Nanobody variants against an actinomycete ArsR-family regulator

The target is a DNA-binding transcriptional regulator of the ArsR family from Actinomycetes.

Target sequence: MTTYPTDAWAALGDPRRREIVERLADRPQTVAELTGELPISQPAISQHLKVLRDSELVSFRPDGARRVYQLRPDGIAALRADLDRFWSSALANFKQLADAEAASPKEK

Starting nanobody, numbered sequentially along the chain: EVQLVESGGGLVQAGGSLRLSCVASGIKISLIMAAWYRQPPGNERDWVATIFLGKPYYADSVKGRFTVSRDNAKNTLYLQMNSLEPEDTATYYCWDFTYEIWGQGTLVTVSS

This is the structural model for those sequences.
């Protein structure tokens, strides 16, 4: 059992990282595949994937010279467990993050 | 164009039922989190129900009476509202976490 810190929730505060997670929730993908689906440069996707990996939300396995990324089941379970225990606060935090992102010109 | 459109609101007597729909266009409704909120007349917007990574969550005031669900093939989020009370009178909004958008709302009026 691992307690994930607030940096996993903070990683989902960035709209570009949310789009990456949406695609990985649908299926495992490489950086090249993500670049083909998202209006985000390949270097930026690689950097976001590093943040998501460091937050334990995604992992990868090698496929030849490429990495196939996927959501980590234990990272997802930890987010759900946080919601189950502290859901009013967690949902308020998501709304606050969403409202803050919408209120600023996107930091892109 | 990306938008969420709620429908299914209307006038219903206390004890009745309604099903609200939120149809997304231009995007798929978020697999991470999508939610229903409501704004009673003259009050702030309150959280009602959420689907988070496939799991539903409810405000205490609606638990057992309301059910949130989604149909991915129709790109639609639903709110089934049973045993309605006058205190449920509000404009209901759906919200998508990933794209940070709200629908325009659908009015539900519950009469005694």
């Amino acid at each position: 059992m691992t307690t994930y810190p607030t940096d996993a929730w903070a990683a989902l505060g960035d709209p570009r990282r949310r789009e990456i997670v949406e695609r990985l929730a649908d299926r495992p993908q490489t950086v090249a595949e993500l670049t083909g689906e998202l209006p985000i440069s390949q270097p930026a996707i690689s950097q976001h994937l590093k943040v998501l990996r460091d937050s334990e939300l995604v992992s990868f396995r090698p496929d030849g010279a490429r990495r196939v990324y996927q959501l980590r089941p234990d990272g997802i379970a930890a987010l759900r467990a946080d919601l189950d225990r502290f859901w009013s606060s967690a949902l308020a935090n998501f709304k606050q993050l969403a409202d803050a992102e919408a209120a600023s010109p996107k930091e892109k | 164009e990306v938008q969420l459109v709620e429908s299914g609101g209307g006038l219903v007597q206390a004890g009745g039922s309604l099903r609200l729909s939120c149809v997304a266009s231009g995007i798929k409704i978020s697999l991470i989190m999508a939610a229903w909120y409501r704004q009673p007349p003259g009050n702030e917007r309150d959280w009602v129900a959420t689907i988070f990574l496939g799991k539903p969550y409810y405000a205490d005031s609606v638990k057992g009476r309301f059910t949130v669900s989604r149909d991915n093939a129709k790109n639609t989020l639903y709110l089934q509202m049973n045993s309605l009370e006058p205190e449920d009178t509000a404009t209901y909004y759906c919200w998508d976490f990933t794209y940070e958008i709200w629908g325009q709302g659908t009015l539900v009026t519950v009469s005694s």

Every structure and outcome described here is a computed prediction, and none rests on a binding measurement.

The first variant is M33Y, in CDR1 of the nanobody, where Met33 rests against the target's Phe94. It ranks worse than the starting design, which remains the parent, meaning the best design so far and the basis of the next variant. Tyr33 still meets Phe94, so the contacts do not explain the drop; a rigid ring may fit less easily than flexible methionine.

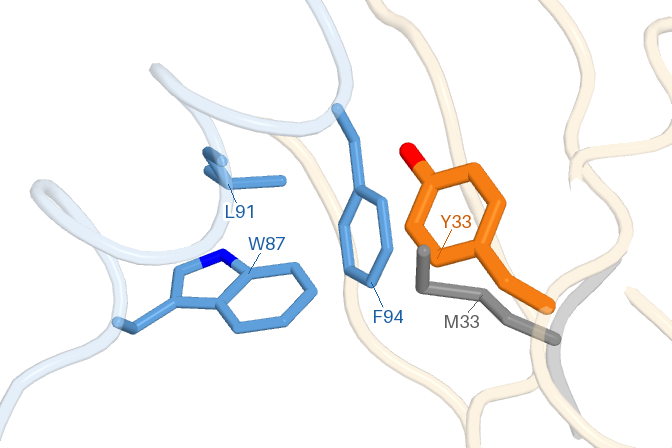
M33Y near target Trp87, Leu91 and Phe94, with the old side chain gray, the new one orange and target residues blue. Each close-up shows one of several predicted models, with close polar atoms joined by dashes; the text goes by what most predictions agree on, which may be fewer bonds.

L31K changes a CDR1 leucine that lies against target Ala25 and hydrogen bonds through its backbone to target Glu22. Predicted affinity falls sharply. The variant has no reliable binding pose, so its contacts cannot be read. Acidic target residues lie nearby, but a positive charge here apparently does not make use of them.

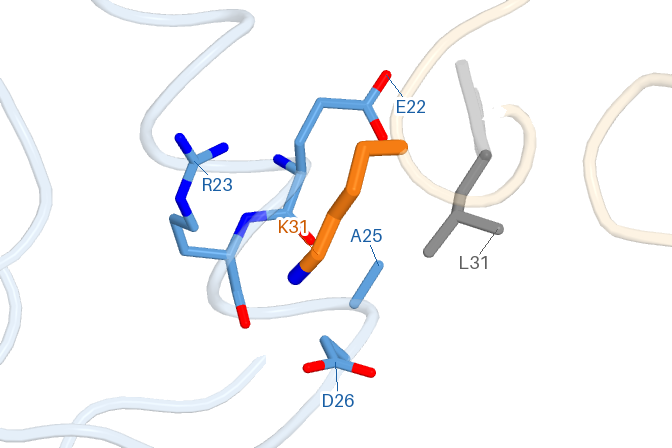
L31K overlaid on the parent's pose, beside target Glu22, Arg23, Ala25 and Asp26.

I32P/L53T alters two loops. In CDR1, Ile32 contacts the target's Arg18, Val21 and Glu22 and makes a backbone hydrogen bond to Glu22. In CDR2, Leu53 contacts target Ile76 and Leu79, with a backbone hydrogen bond to Arg80. The pair is expected to reduce affinity greatly, and no dependable complex emerges. Proline constrains the backbone and lacks an amide hydrogen, while threonine offers less nonpolar surface than leucine; either could be responsible.

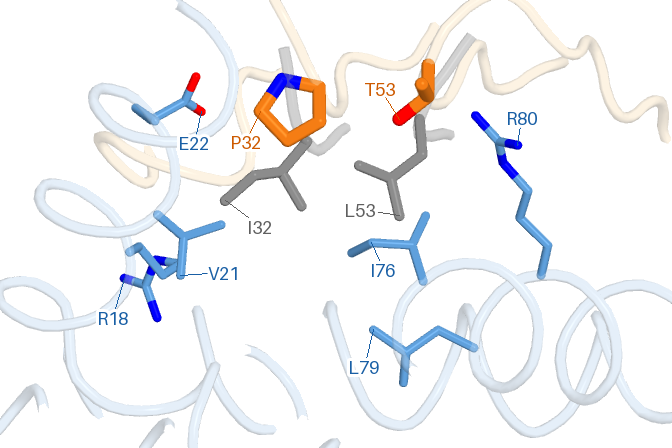
I32P/L53T overlaid on the parent's pose, with target Arg18, Val21, Glu22, Ile76, Leu79 and Arg80.

F52A removes a CDR2 ring that sits among the target's Trp9, Leu79, Arg80 and Leu83. This variant ranks better and becomes the parent. Ala52 only grazes Leu83, and the nanobody's Leu53 loses target Ile76, but its Ile32 now reaches target Trp9 and Leu12. The phenylalanine probably kept the neighboring loop from settling onto this hydrophobic patch, a reminder that a well-contacted side chain can still be in the way.

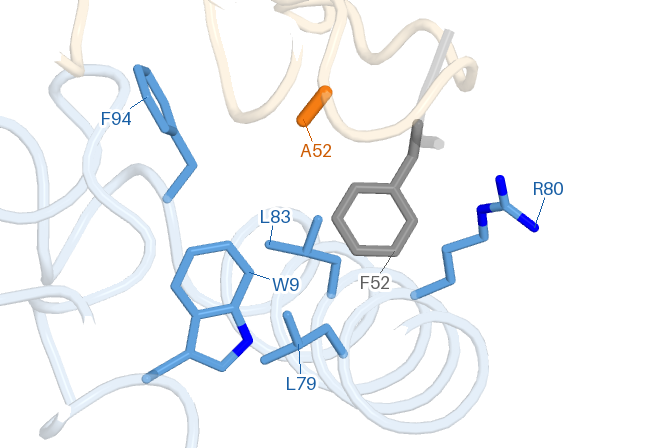
F52A among target Trp9, Leu79, Arg80, Leu83 and Phe94.

In S30Y, the mutation falls on a CDR1 serine that hydrogen bonds to target Glu22. The variant ranks far worse than the parent, and its placement on the target is uncertain. Tyrosine also has a hydroxyl, but holds it much farther from the backbone, so it probably cannot reproduce the short bond.

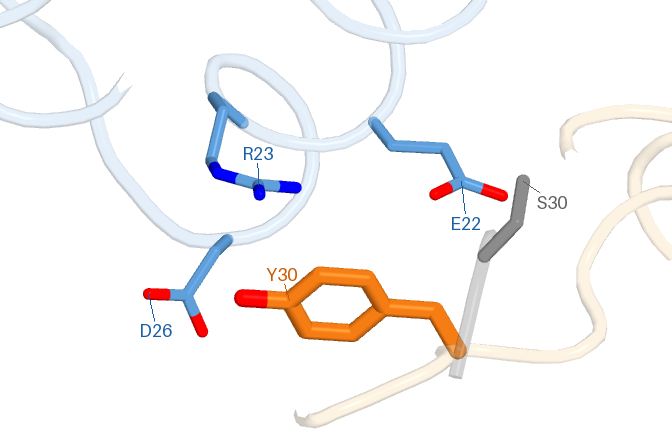
S30Y near target Glu22, Arg23 and Asp26.

S30H/L53W replaces the same serine together with Leu53, which in this parent touches the target's Trp9, Leu79 and Arg80 and keeps its backbone bond to Arg80. Predicted affinity falls steeply, again without a trustworthy pose. The two mutations cannot be separated here, although the S30Y result makes a ring at position 30 a reasonable suspect.

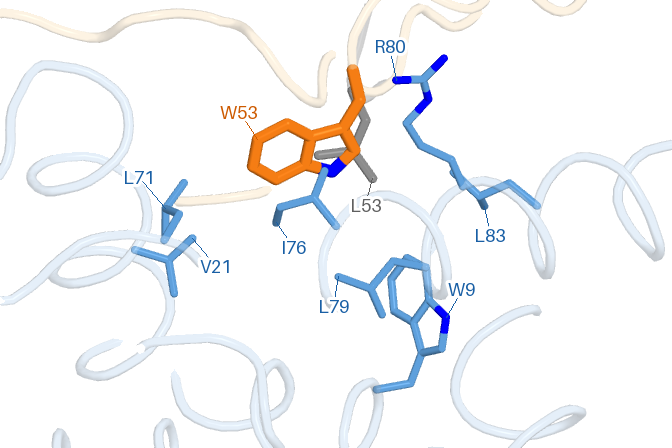
L53W amid target Trp9, Val21, Leu71, Ile76, Leu79, Arg80 and Leu83.

T50V swaps a hydroxyl for a methyl group on a CDR2 threonine that now only brushes target Trp87. The ranking is essentially unchanged, and the parent is kept. Val50 makes no lasting contact with the target, which suggests that this position has become peripheral.

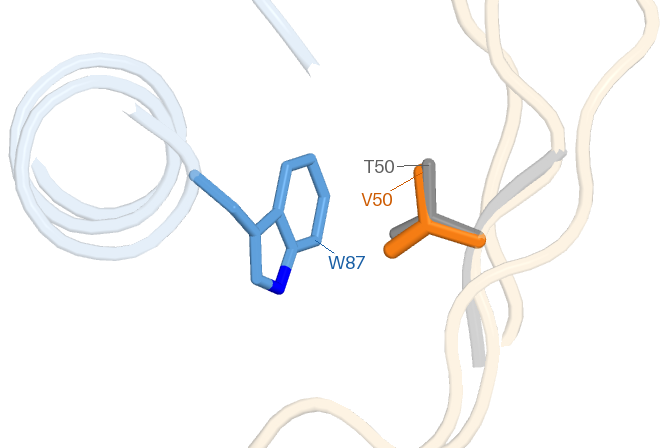
T50V beside target Trp87, with the parent overlaid on the variant's pose.

Y58H changes a CDR2 tyrosine with no persistent target contact. Predicted affinity stays about level, so the mutation is not carried forward. His58 also stays clear of the target, leaving little for the substitution to affect.

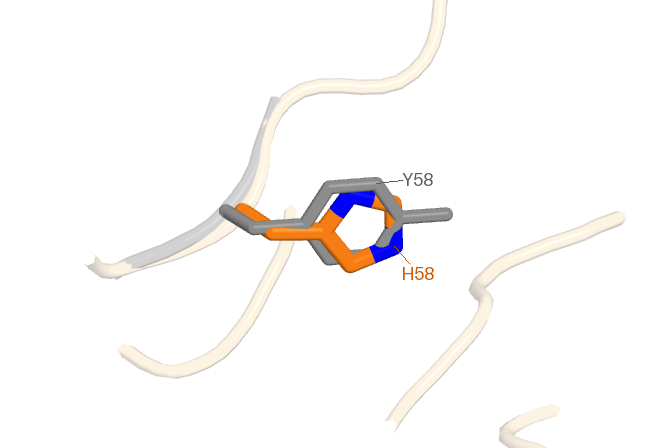
Y58H, with the parent overlaid on the variant's pose and no target residue close enough to draw.

Y99W enlarges a CDR3 tyrosine that leans on target Glu19 and hydrogen bonds to target Arg23. It ranks about the same as the parent, which stays in place. Trp99 retains the Glu19 contact without the bond to Arg23, so that bond seems to contribute little.

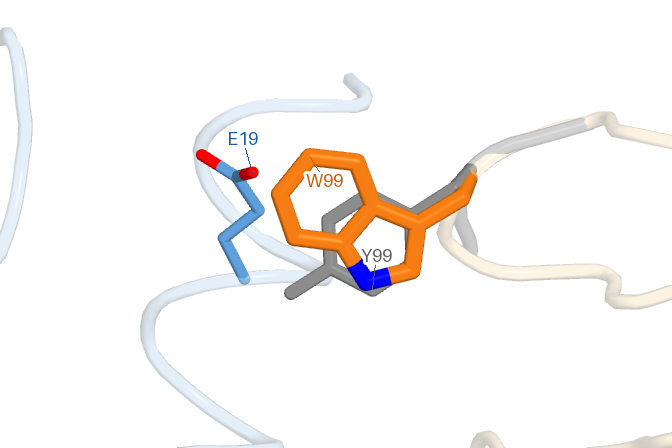
Y99W against target Glu19, with the parent overlaid on the variant's pose.

L53F puts an aromatic ring in place of the CDR2 leucine that contacts target Trp9, Leu79 and Arg80. The mutation is expected to enhance affinity and joins F52A in the parent. Phe53 lies against Ile76 and Leu79 and preserves the backbone bond to Arg80. Elsewhere, the nanobody's Phe97 gains target Leu12, while its Lys55 stops packing against target Asp84 and its Tyr99 loses the Arg23 bond. The larger side chain likely fills the nonpolar surface around Ile76 more completely.

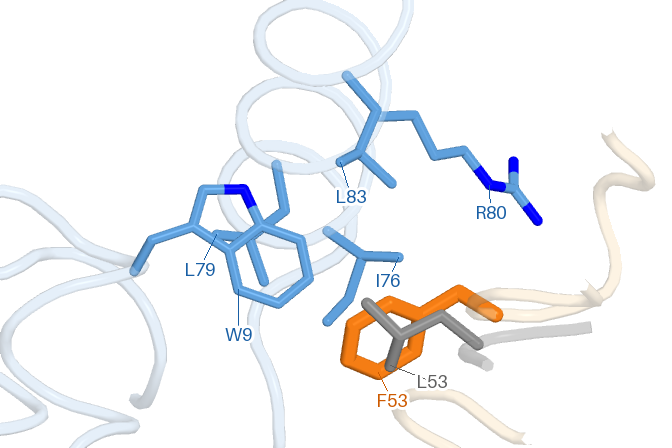
L53F with target Trp9, Ile76, Leu79, Arg80 and Leu83.

L31G/F53L strips the side chain from Leu31, which touches target Ala25 and bonds through its backbone to Glu22, and returns Phe53, the partner of target Ile76 and Leu79, to leucine. Predicted affinity falls, and neither mutation is kept. Both backbone hydrogen bonds survive, but Gly31 loses Ala25, and Leu53 contacts Leu79 and Arg80 without reaching Ile76. Undoing L53F plausibly explains at least part of the loss, so the cost of glycine alone is unknown.

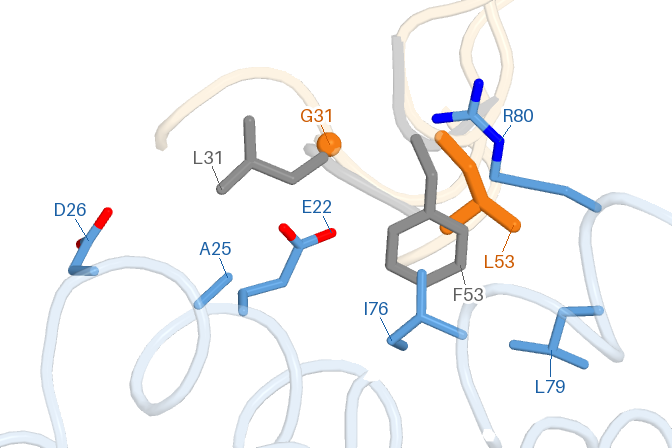
L31G/F53L with target Glu22, Ala25, Asp26, Ile76, Leu79 and Arg80.

I32S places a small polar residue where the nanobody's Ile32 nestles among target Trp9, Leu12, Arg18, Val21 and Glu22. A large drop in predicted affinity follows, and the model cannot settle on a pose. Ile32 looks like a hydrophobic anchor of a particular shape, whose space serine would leave partly empty.

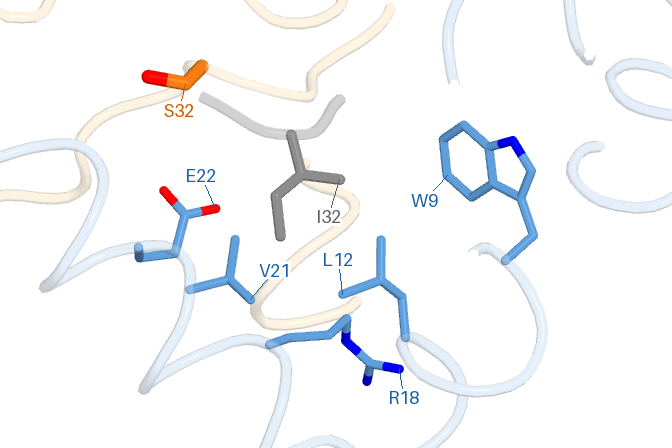
I32S overlaid on the parent's pose, surrounded by target Trp9, Leu12, Arg18, Val21 and Glu22.

F53W/Y99H changes Phe53, with its contacts to target Ile76 and Leu79 and its backbone bond to Arg80, along with Tyr99, which rests on target Glu19. Predicted affinity rises, making this variant the parent. Trp53 spans the target's Val21, Leu71, Ile76 and Arg80, though without the backbone bond, and His99 hydrogen bonds to Glu19. The nanobody's Leu31 lets go of target Ala25, and its Phe97 of target Leu12. Broader hydrophobic coverage and the new polar bond could each help, and neither is tested alone. Since tryptophan is accommodated here, His30 becomes the likelier cause of the S30H/L53W result.

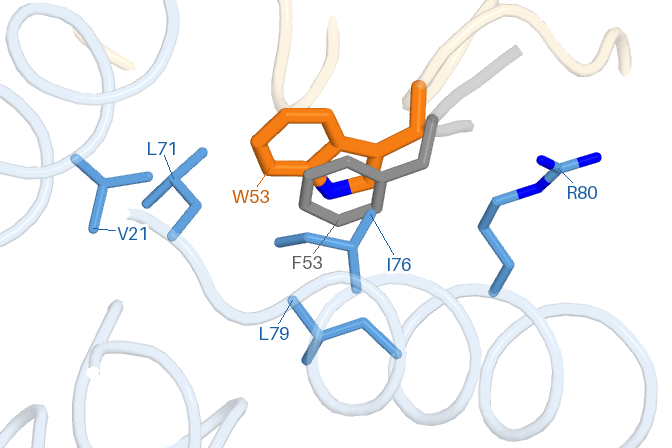
F53W among target Val21, Leu71, Ile76, Leu79 and Arg80.

I32W/Y57M replaces Ile32, still seated among target Trp9, Leu12, Arg18, Val21 and Glu22, and CDR2 Tyr57, which contacts target Leu83, Asp84 and Trp87 and hydrogen bonds to Asp84. The variant ranks much worse and yields no credible pose. Tryptophan may be too large for a site that suits isoleucine, and methionine lacks the hydroxyl that could bond to Asp84. Their separate effects are unresolved.

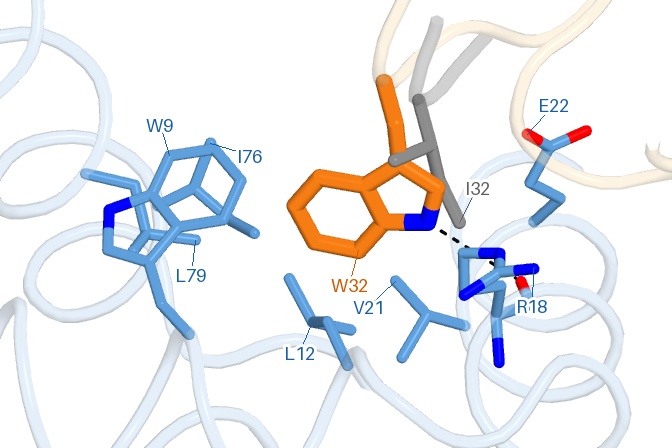
I32W with target Trp9, Leu12, Arg18, Val21, Glu22, Ile76 and Leu79.

M33Y is now applied to the current parent, in which Met33 touches target Trp9 instead of Phe94. This time it is expected to reduce affinity greatly, and the binding mode is no longer well defined. The ring is disfavored in both settings, perhaps more so here because there is less room beside Trp9.

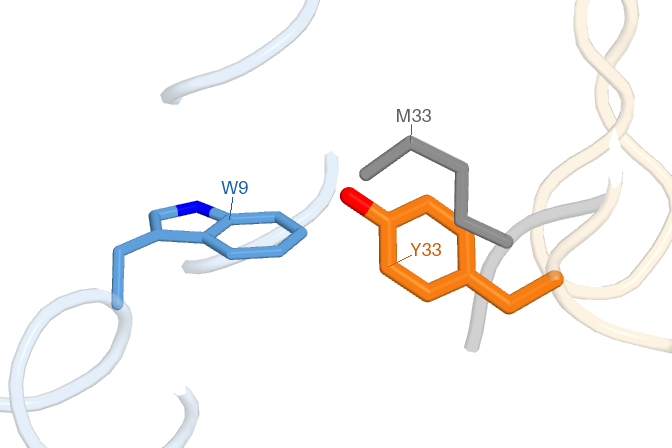
M33Y overlaid on the parent's pose, next to target Trp9.

L31K is also retried, now that Leu31 contacts the target only through its backbone bond to Glu22. Predicted affinity again falls sharply, with no reliable pose. Loss of the Ala25 contact cannot be the reason, since the parent already lacks it. Lysine may instead disturb the shape of CDR1, though the contacts cannot confirm this.

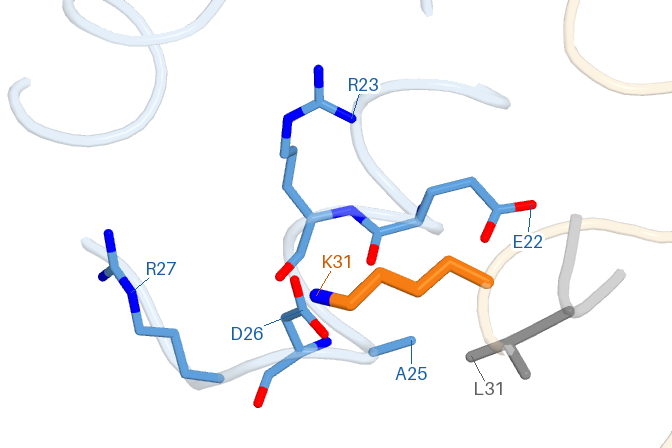
L31K overlaid on the parent's pose, near target Glu22, Arg23, Ala25, Asp26 and Arg27.

The best design overall carries F52A/L53W/Y99H. It ranks far better than the starting nanobody, and its interface is predicted with confidence.

Its sequence is: EVQLVESGGGLVQAGGSLRLSCVASGIKISLIMAAWYRQPPGNERDWVATIAWGKPYYADSVKGRFTVSRDNAKNTLYLQMNSLEPEDTATYYCWDFTHEIWGQGTLVTVSS

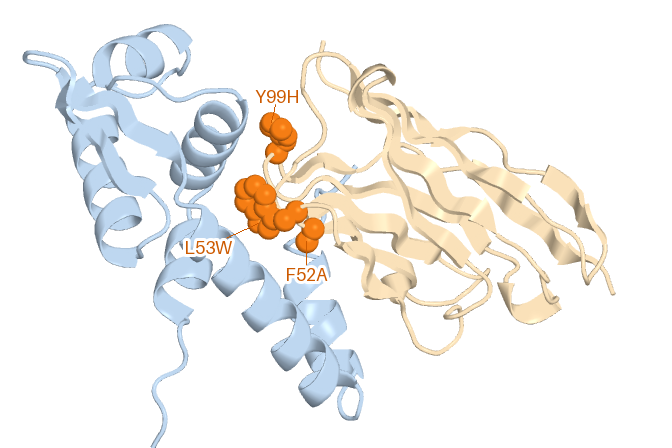
The whole final complex, with the target pale blue, the nanobody pale orange and the side chains that differ from the start as orange spheres.

The predictions favor a binder that covers the hydrophobic surface between the target's helices. Nanobody position 32 wants a branched aliphatic residue, with isoleucine fitting among target Trp9, Leu12 and Val21, and flexible Met33 alongside it on Trp9. In CDR2, the favored combination is a small residue at 52 and a large aromatic at 53 that reaches target Ile76 and, as tryptophan, Val21 and Leu71.

Polar contacts surround this core. Target Glu22 takes hydrogen bonds from the nanobody's Ser30, the Leu31 backbone and Thr98. Target Arg18 bonds to the backbones of nanobody Phe97 and Thr98 and forms a salt bridge with Glu100. Target Asp84 pairs with nanobody Lys55 and Tyr57, Asp26 with Lys28, and Glu19 with His99, while nanobody Trp47 and Tyr57 cover target Trp87. Most of these nanobody residues were never varied alone, so their importance is inferred from the model.

The predictions argue against rings at nanobody position 30, lysine at 31, serine at 32, tyrosine at 33 and phenylalanine at 52. Proline and tryptophan at 32 are also suspect, although each appears only in a double mutant. Valine at 50, histidine at 58 and tryptophan at 99 are tolerated with no predicted gain.